The starting design was a nanobody directed at a GCN5-related N-acetyltransferase from Burkholderiaceae. Every structure and binding outcome described here was computed, and none was measured.

Target sequence: MDAAADVVTIRPFERADTAAVLAVWRDAFPNYSAAGAPPHRDPLRSIELKFATQPELFFVAICGGRLVGTLMAGFDGHRGWLYSFGVANDARRLGIGRALLDHAERALATLGCLKINLQVLPGNDDACRFYAALGYRVEERITFGKALPAA

Starting nanobody: QVQLQESGGGSVQAGGSLKLSCAASGRTSNIFMMGWFRQAPGQDREFVATIFWDGDTDYADSVKGRFTISRDNAKNTGYLQMNSLKPEDTAVYYCAALARSPSVPGTYTIYWGQGTQVTVSS

Backbone model:
Amino acid sequence: MDAAADVVTIRPFERADTAAVLAVWRDAFPNYSAAGAPPHRDPLRSIELKFATQPELFFVAICGGRLVGTLMAGFDGHRGWLYSFGVANDARRLGIGRALLDHAERALATLGCLKINLQVLPGNDDACRFYAALGYRVEERITFGKALPAA
Amino acid sequence: QVQLQESGGGSVQAGGSLKLSCAASGRTSNIFMMGWFRQAPGQDREFVATIFWDGDTDYADSVKGRFTISRDNAKNTGYLQMNSLKPEDTAVYYCAALARSPSVPGTYTIYWGQGTQVTVSS
């Protein structure tokens, strides 16, 4: 019988968190864990690059001493962006995903960000419902992407 | 800080109804989510339903259409109306609340109640 309170702390990523972040991503992003992933989807490279560029916007959620979620936010001077949003299943049940998003939105607002964008793969109805419930709306855009050679 | 007390559990025959209550006391102004979870013997705790500050709700697929979560802000109390109960709904039901810390940025606390037993007979 668990009558105790659990503290949820959302803070910037620290290098010691790396193994725990990868474990969360293996559950949340099956394509991130695939062998032979392209360089722009390599989980370790993604962590290293984010840490080298905007580490203050790489958030982790700690519940009961366990890392249970991540959210990378980005501000490109024009728009905020959300990516690498992975949450352990039990953390989503307790509203920790909403807490991560609340934290990231506040951080972006502090930087002067007035609008946040994100991308969801077609068919991910759960993500669409999650963001819609939090005031995000689908925008019709044609999106282009190009892979660059690894340096 | 926040204490949660469940009530309304009991025994009912399949097809019956029960209404659970979760009364919050203490520093309740910072709560932005209340929810219900359940645990049957030998199983992991299972999500049932949540209600957020903006009134948005979410339900486990197994209870959608049969259970309704609500809250009464004046009484700081959440409710779970359980209709068309089945034997597989038998479990200890726990109330949970997520509260934001006003004084420590990035800190939230999950509070749990003690649980109330629901038993559904064939």

Residues are numbered sequentially along each chain, without an antibody numbering scheme. The binder's CDR3 ran alongside a target strand, with G106, Y108 and I110 forming backbone hydrogen bonds to target I10, V8 and D6, respectively. Binder M33 and the framework residues F37, F47 and W112 gathered around the target loop containing R93 and L94. From CDR2, F52 and D56 met R98 on the adjoining target helix. Each variant was made from the current lead, initially this design, and compared with it.

## Variant 1: L98->K

Binder L98, in CDR3, rested against target G95. L98->K was expected to weaken binding and was not kept. The complex could no longer be modelled with confidence. Glycine leaves the backbone exposed for close packing, and a charged lysine was probably hard to accommodate there.

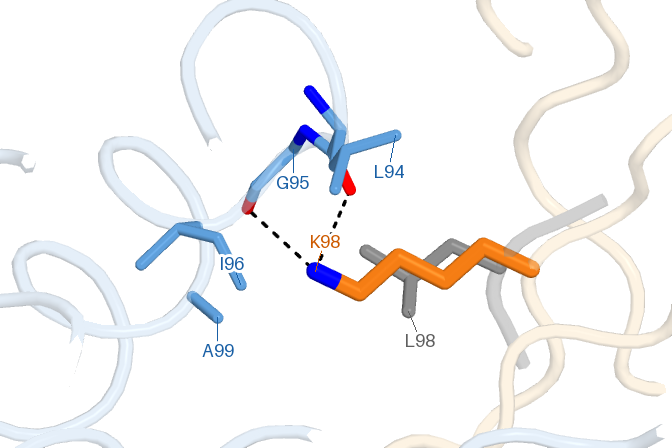
L98->K near target L94, G95, I96 and A99, with the old side chain gray, the new one orange and target residues blue. In every panel, a dashed line is a polar contact in that particular model; the discussion ignores those that don't recur across predictions.

## Variant 2: Y108->Q

Besides its backbone bond to target V8, CDR3 residue Y108 packed against target I10 and A99 and hydrogen-bonded to D102. For predicted binding, Y108->Q was detrimental, and the tyrosine stayed. No reliable binding arrangement emerged, perhaps because a polar amide was a poor cover for this nonpolar patch between strand and helix.

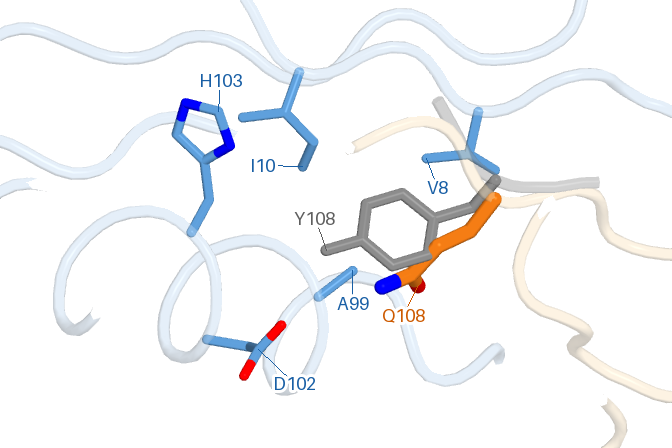
Y108->Q with target V8, I10, A99, D102 and H103.

## Variant 3: Y108->M

Methionine next replaced the binder tyrosine that touched target V8, I10, A99 and D102. The Y108->M change was predicted to be neutral for binding and was not adopted. M108 kept the backbone bond and packed against V8, I10 and A99, with no bond to D102. A flexible hydrophobic chain apparently could stand in for the ring.

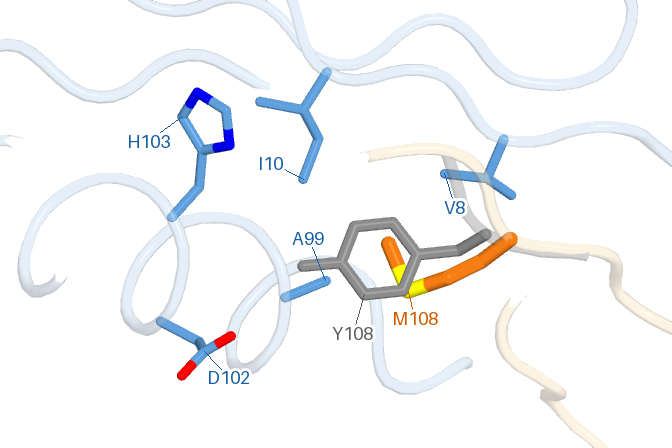
Y108->M with target V8, I10, A99, D102 and H103.

## Variant 4: Y108->N

Binder Y108, lying over target I10 and A99, was changed to asparagine. Y108->N was expected to weaken binding and was set aside. As with glutamine, the binder's placement became uncertain. The short polar side chain probably could not supply the packing that tyrosine and methionine provided.

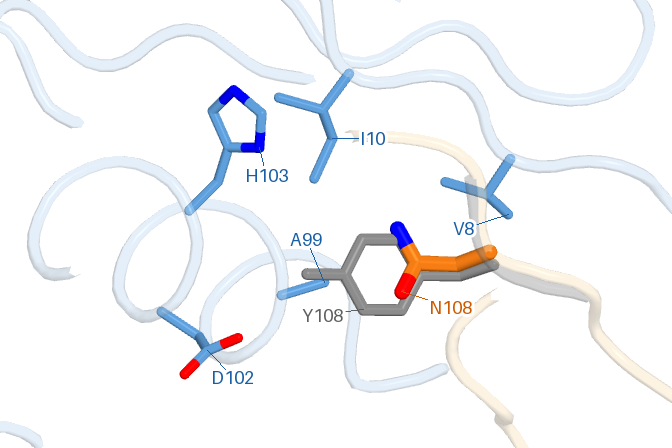
Y108->N with target V8, I10, A99, D102 and H103.

## Variant 5: Y111->S

Binder Y111, late in CDR3, leaned on target A5. In terms of modelled binding, Y111->S was neutral, leaving the current lead unchanged. Serine made no lasting target contact. Elsewhere, binder F32, Y108 and I110 gained packing on target A99, V8 and D6, respectively, while Y108 lost its bond to D102. The ring's contact with A5 seemed dispensable.

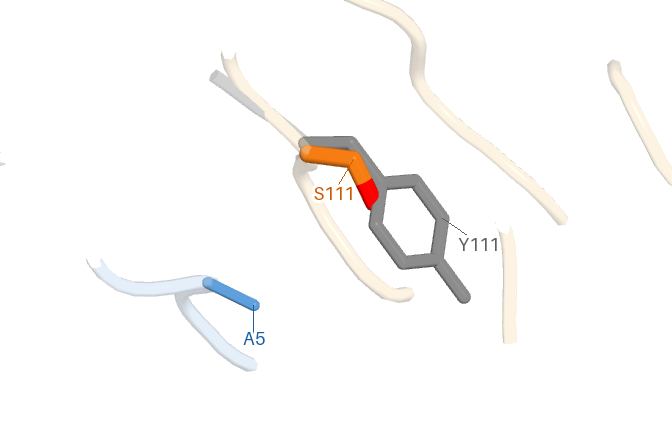
Y111->S beside target A5.

## Variant 6: Y108->F

This edit removed only the hydroxyl from binder Y108, which contacted target V8, I10, A99 and D102. The Y108->F change was computed to be neutral for binding and was not retained. F108 preserved everything except the D102 hydrogen bond. Together, the substitutions here suggested that hydrophobic bulk mattered and the hydroxyl contributed little.

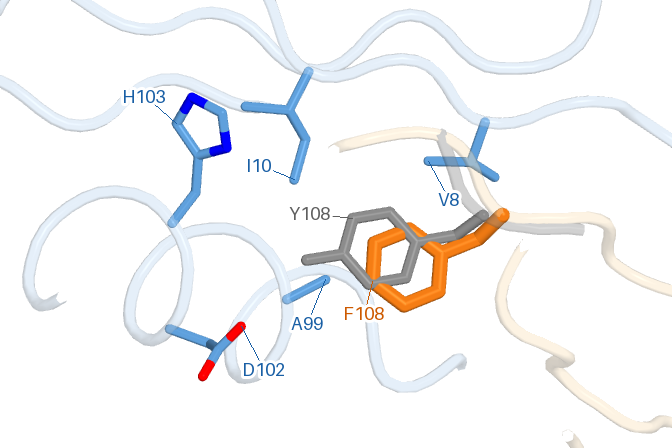
Y108->F with target V8, I10, A99, D102 and H103.

## Variant 7: D56->I

Binder D56, in CDR2, formed a salt bridge with target R98 and touched A133. D56->I was expected to improve binding greatly, and this variant became the current lead.

I56 gave up the salt bridge and packed against target A133 and L134. Binder F32 gained contact with target A99, and F52 with G95, while the binder's Y108 and Y111 lost their respective links to D102 and A5. Isoleucine probably suited this nonpolar helical surface better than a carboxylate, whose cost in shedding water can outweigh a salt bridge.

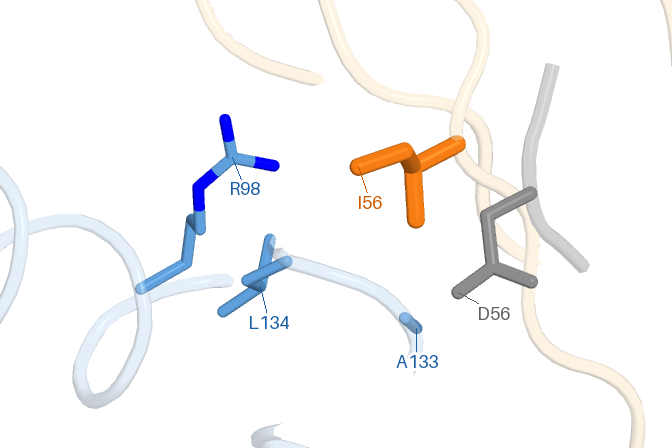
D56->I with target R98, A133 and L134.

## Variant 8: F52->W

Binder F52, in CDR2, lay against target G95 and R98. For predicted binding, F52->W was strongly detrimental, so phenylalanine remained. Tryptophan touched the same residues, but binder F32 lost target R98 and A99, and I56 lost L134. Binder I110 and Y111 regained target L94 and A5, respectively. The larger ring may have pushed its neighbours away from the helices.

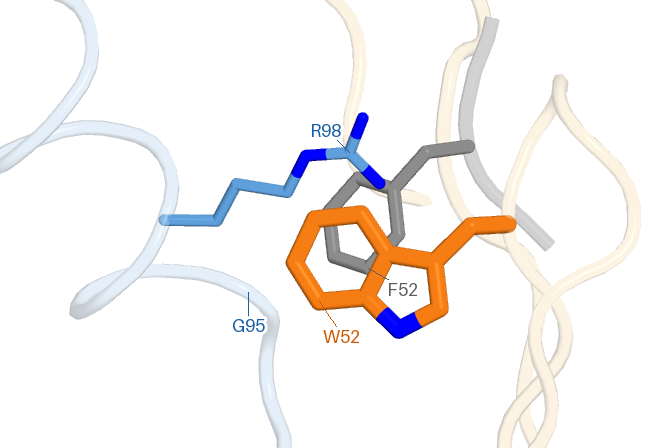
F52->W with target G95 and R98.

## Variant 9: T107->I

Binder T107, in CDR3, only grazed target V7, V8 and T9. The T107->I change was predicted to be neutral for binding and was not carried forward. I107 packed against T9, and binder W53 reached target R98. Both side chains are beta-branched and suit a strand, which may explain why they served equally well.

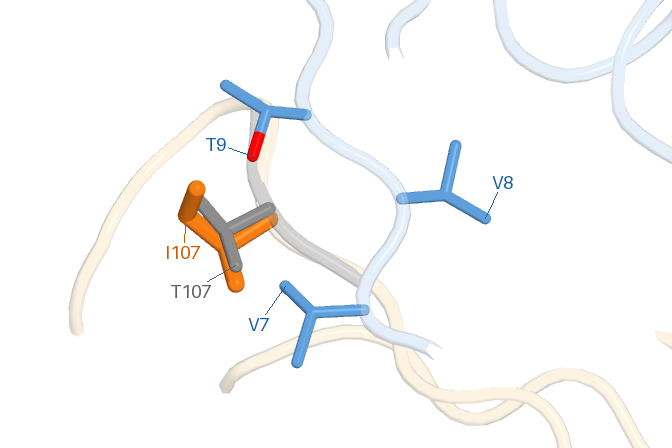
T107->I along target V7, V8 and T9.

## Variant 10: M33->K

Binder M33, in CDR1, packed against target L94. M33->K was expected to weaken binding severely and was rejected. Lysine touched L94 and G95, and binder I110 regained L94, but binder F32 and F52 lost target A99 and G95, respectively. A positive charge was probably unwelcome amid hydrophobic packing on a loop that already carried arginines.

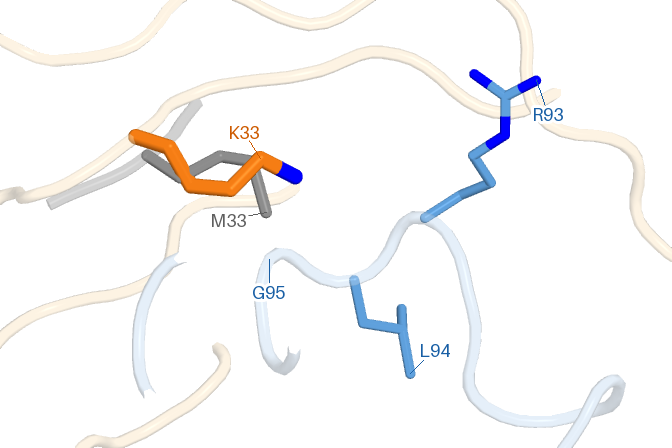
M33->K with target R93, L94 and G95.

## Variant 11: I110->L

In the current lead, CDR3 residue I110 made a backbone bond to target D6 and packed against D6 and V8. As far as modelled binding went, I110->L was beneficial, and it joined D56->I in the current lead.

L110 kept the backbone bond but packed against target L94 instead. Binder W112 gained a backbone bond to target A4, and Y111 returned to A5, while binder I56 lost target L134 and Y108 lost I10. Leucine branches farther from the backbone and may have fitted L94 better, although this mixture of gains and losses left the cause uncertain.

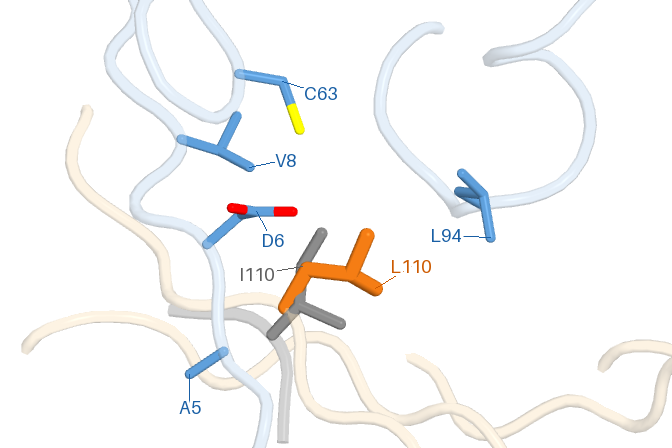
I110->L with target A5, D6, V8, C63 and L94.

## Variant 12: T109->Y

Binder T109, in CDR3, made only glancing contact with target A5, D6 and V7. The T109->Y change was computed to be neutral for binding and was not kept. Tyrosine packed against V7, while binder W112 lost its backbone bond to target A4. The position appeared to have room for a ring without needing one.

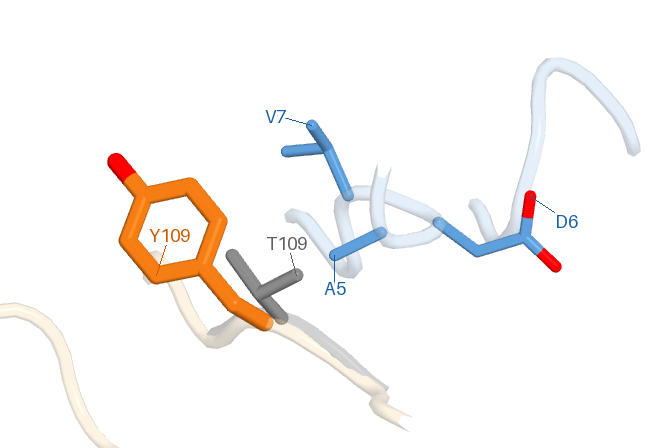
T109->Y along target A5, D6 and V7.

## Variant 13: D58->T

In the current lead, CDR2 residue D58 formed a salt bridge with target R93. D58->T was expected to leave binding as it was, and aspartate stayed. Threonine merely brushed R93. The charge pair probably contributed little, as is common where water competes for both partners.

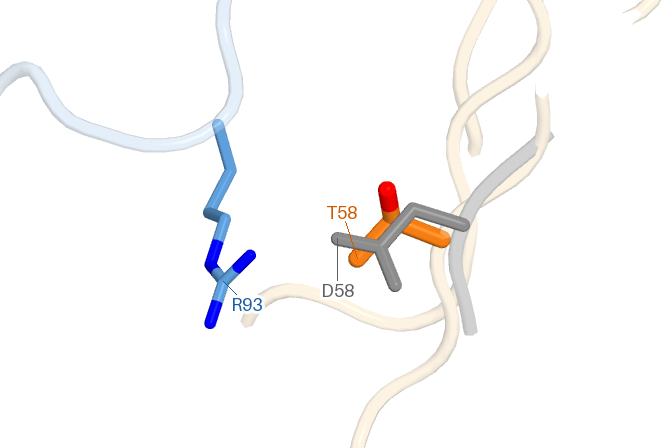
D58->T beside target R93.

## Variant 14: I56->F

Binder I56 now rested on target A133. For predicted binding, I56->F was detrimental, and isoleucine was retained. Phenylalanine also touched A133, so the contacts did not explain the decline. Given the result with aspartate, the site seemed to prefer a compact aliphatic group to either a charge or a broad ring.

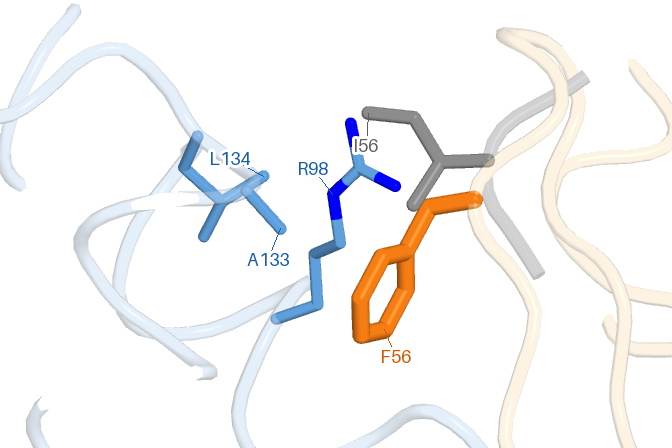
I56->F with target R98, A133 and L134.

## Variant 15: F52->W

Binder F52, still against target G95 and R98, was replaced by tryptophan again, now with L110 present. The F52->W change was predicted to hurt binding badly and was discarded. W52 kept the same partners, and this time no contact losses elsewhere accounted for the result. A poor fit of the larger ring remained plausible.

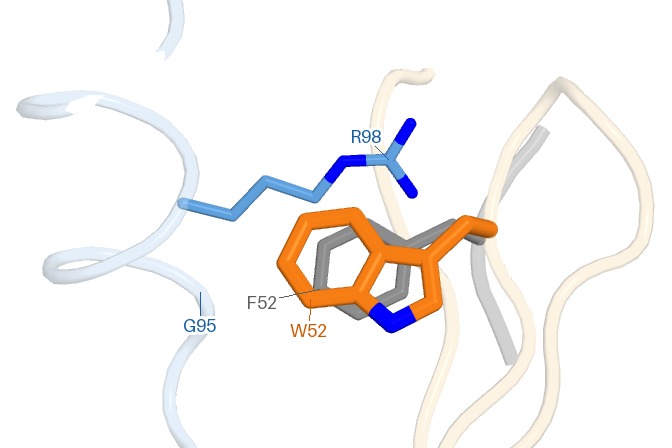
F52->W with target G95 and R98.

## Variant 16: R100->Q

CDR3 residue R100 had begun in a salt bridge with target D102, but in the current lead it only sat near the like-charged target R106. R100->Q was expected to leave binding about the same and was not adopted. Glutamine found no stable partner. Binder T109 gained packing on target A5, and W112 lost its bond to A4. Any repulsion from R106 was apparently minor.

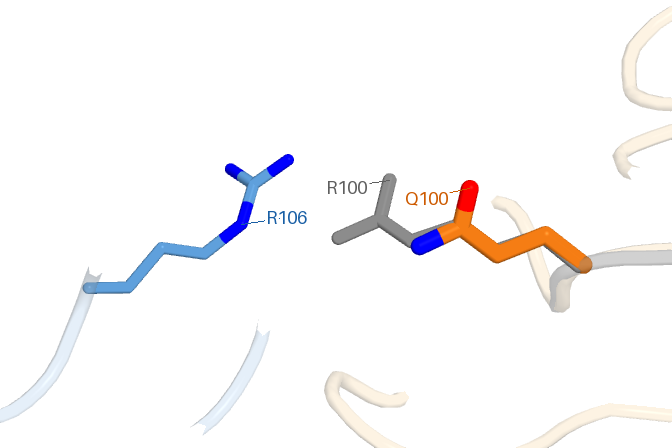
R100->Q near target R106.

## Variant 17: F52->L

Leucine was placed at binder position 52, where phenylalanine covered target G95 and R98. In terms of modelled binding, F52->L was detrimental, so the current lead stood. L52 retained R98 but no longer reached G95. With both larger and smaller replacements disfavored, a flat phenyl ring seemed to match the available space.

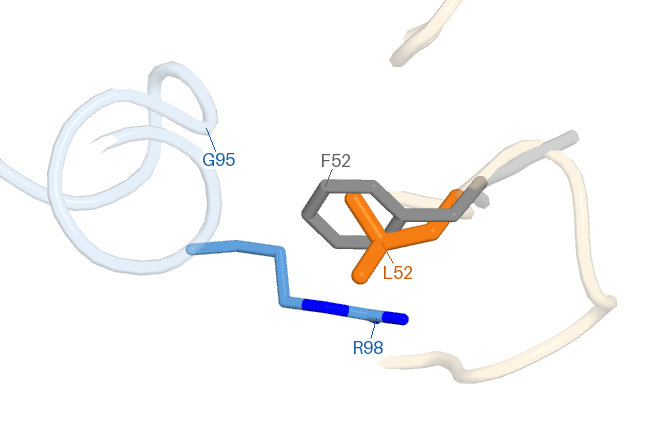
F52->L with target G95 and R98.

## Variant 18: T107->I

Binder T107, still in light contact with target V7, V8 and T9, was changed to isoleucine in the lead containing L110. The T107->I change was again predicted to be neutral for binding and was not kept. I107 packed against T9, while binder W112 lost its bond to target A4. That bond had now vanished in several neutral variants, suggesting that it mattered little.

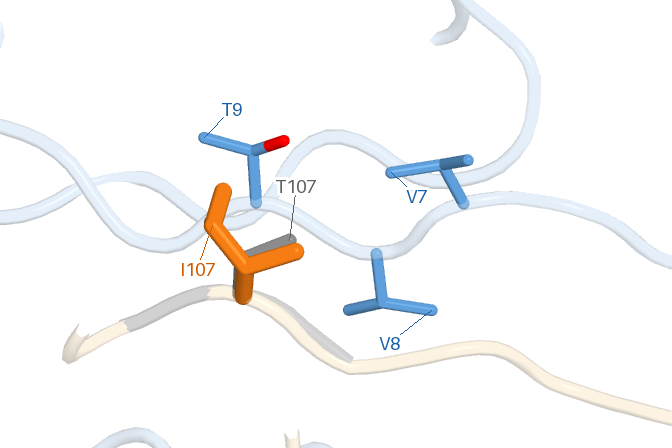
T107->I along target V7, V8 and T9.

## The resulting design and the target's preferences

The best design overall came from variant 11 and carried D56->I and I110->L. Its interface was modelled with confidence, and it was predicted to bind far better than the starting design.

Final nanobody: QVQLQESGGGSVQAGGSLKLSCAASGRTSNIFMMGWFRQAPGQDREFVATIFWDGITDYADSVKGRFTISRDNAKNTGYLQMNSLKPEDTAVYYCAALARSPSVPGTYTLYWGQGTQVTVSS

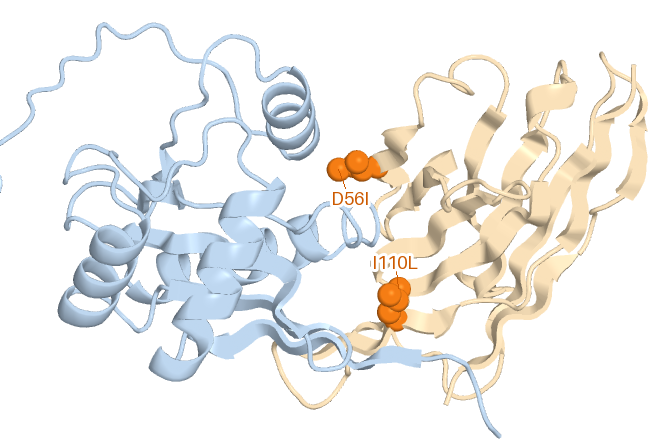
The whole final complex, with the target pale blue, the binder pale orange and side chains that differ from the start shown as orange spheres.

The predictions favored a binder that paired its CDR3 backbone with target D6, V8 and I10 and covered the neighbouring loop and helices with closely fitting hydrophobic side chains. On the binder, these were methionine at 33 and leucine at 98 around target L94 and G95, phenylalanine at 52 against G95 and R98, isoleucine at 56 on A133, and leucine at 110 against L94. Binder position 108, over target A99, accepted tyrosine, phenylalanine or methionine. Binder F32, F37, F47 and W112 added packing, and D54 formed a salt bridge with target R98, but these positions were never varied.

Binder positions 58, 100, 107, 109 and 111 tolerated the substitutions tried, with no predicted gain. The predictions argued against lysine at binder 33 or 98, polar amides at 108, aspartate or phenylalanine at 56, and tryptophan or leucine at 52. Overall, they favored nonpolar side chains of the appropriate size and shape over salt bridges or extra bulk.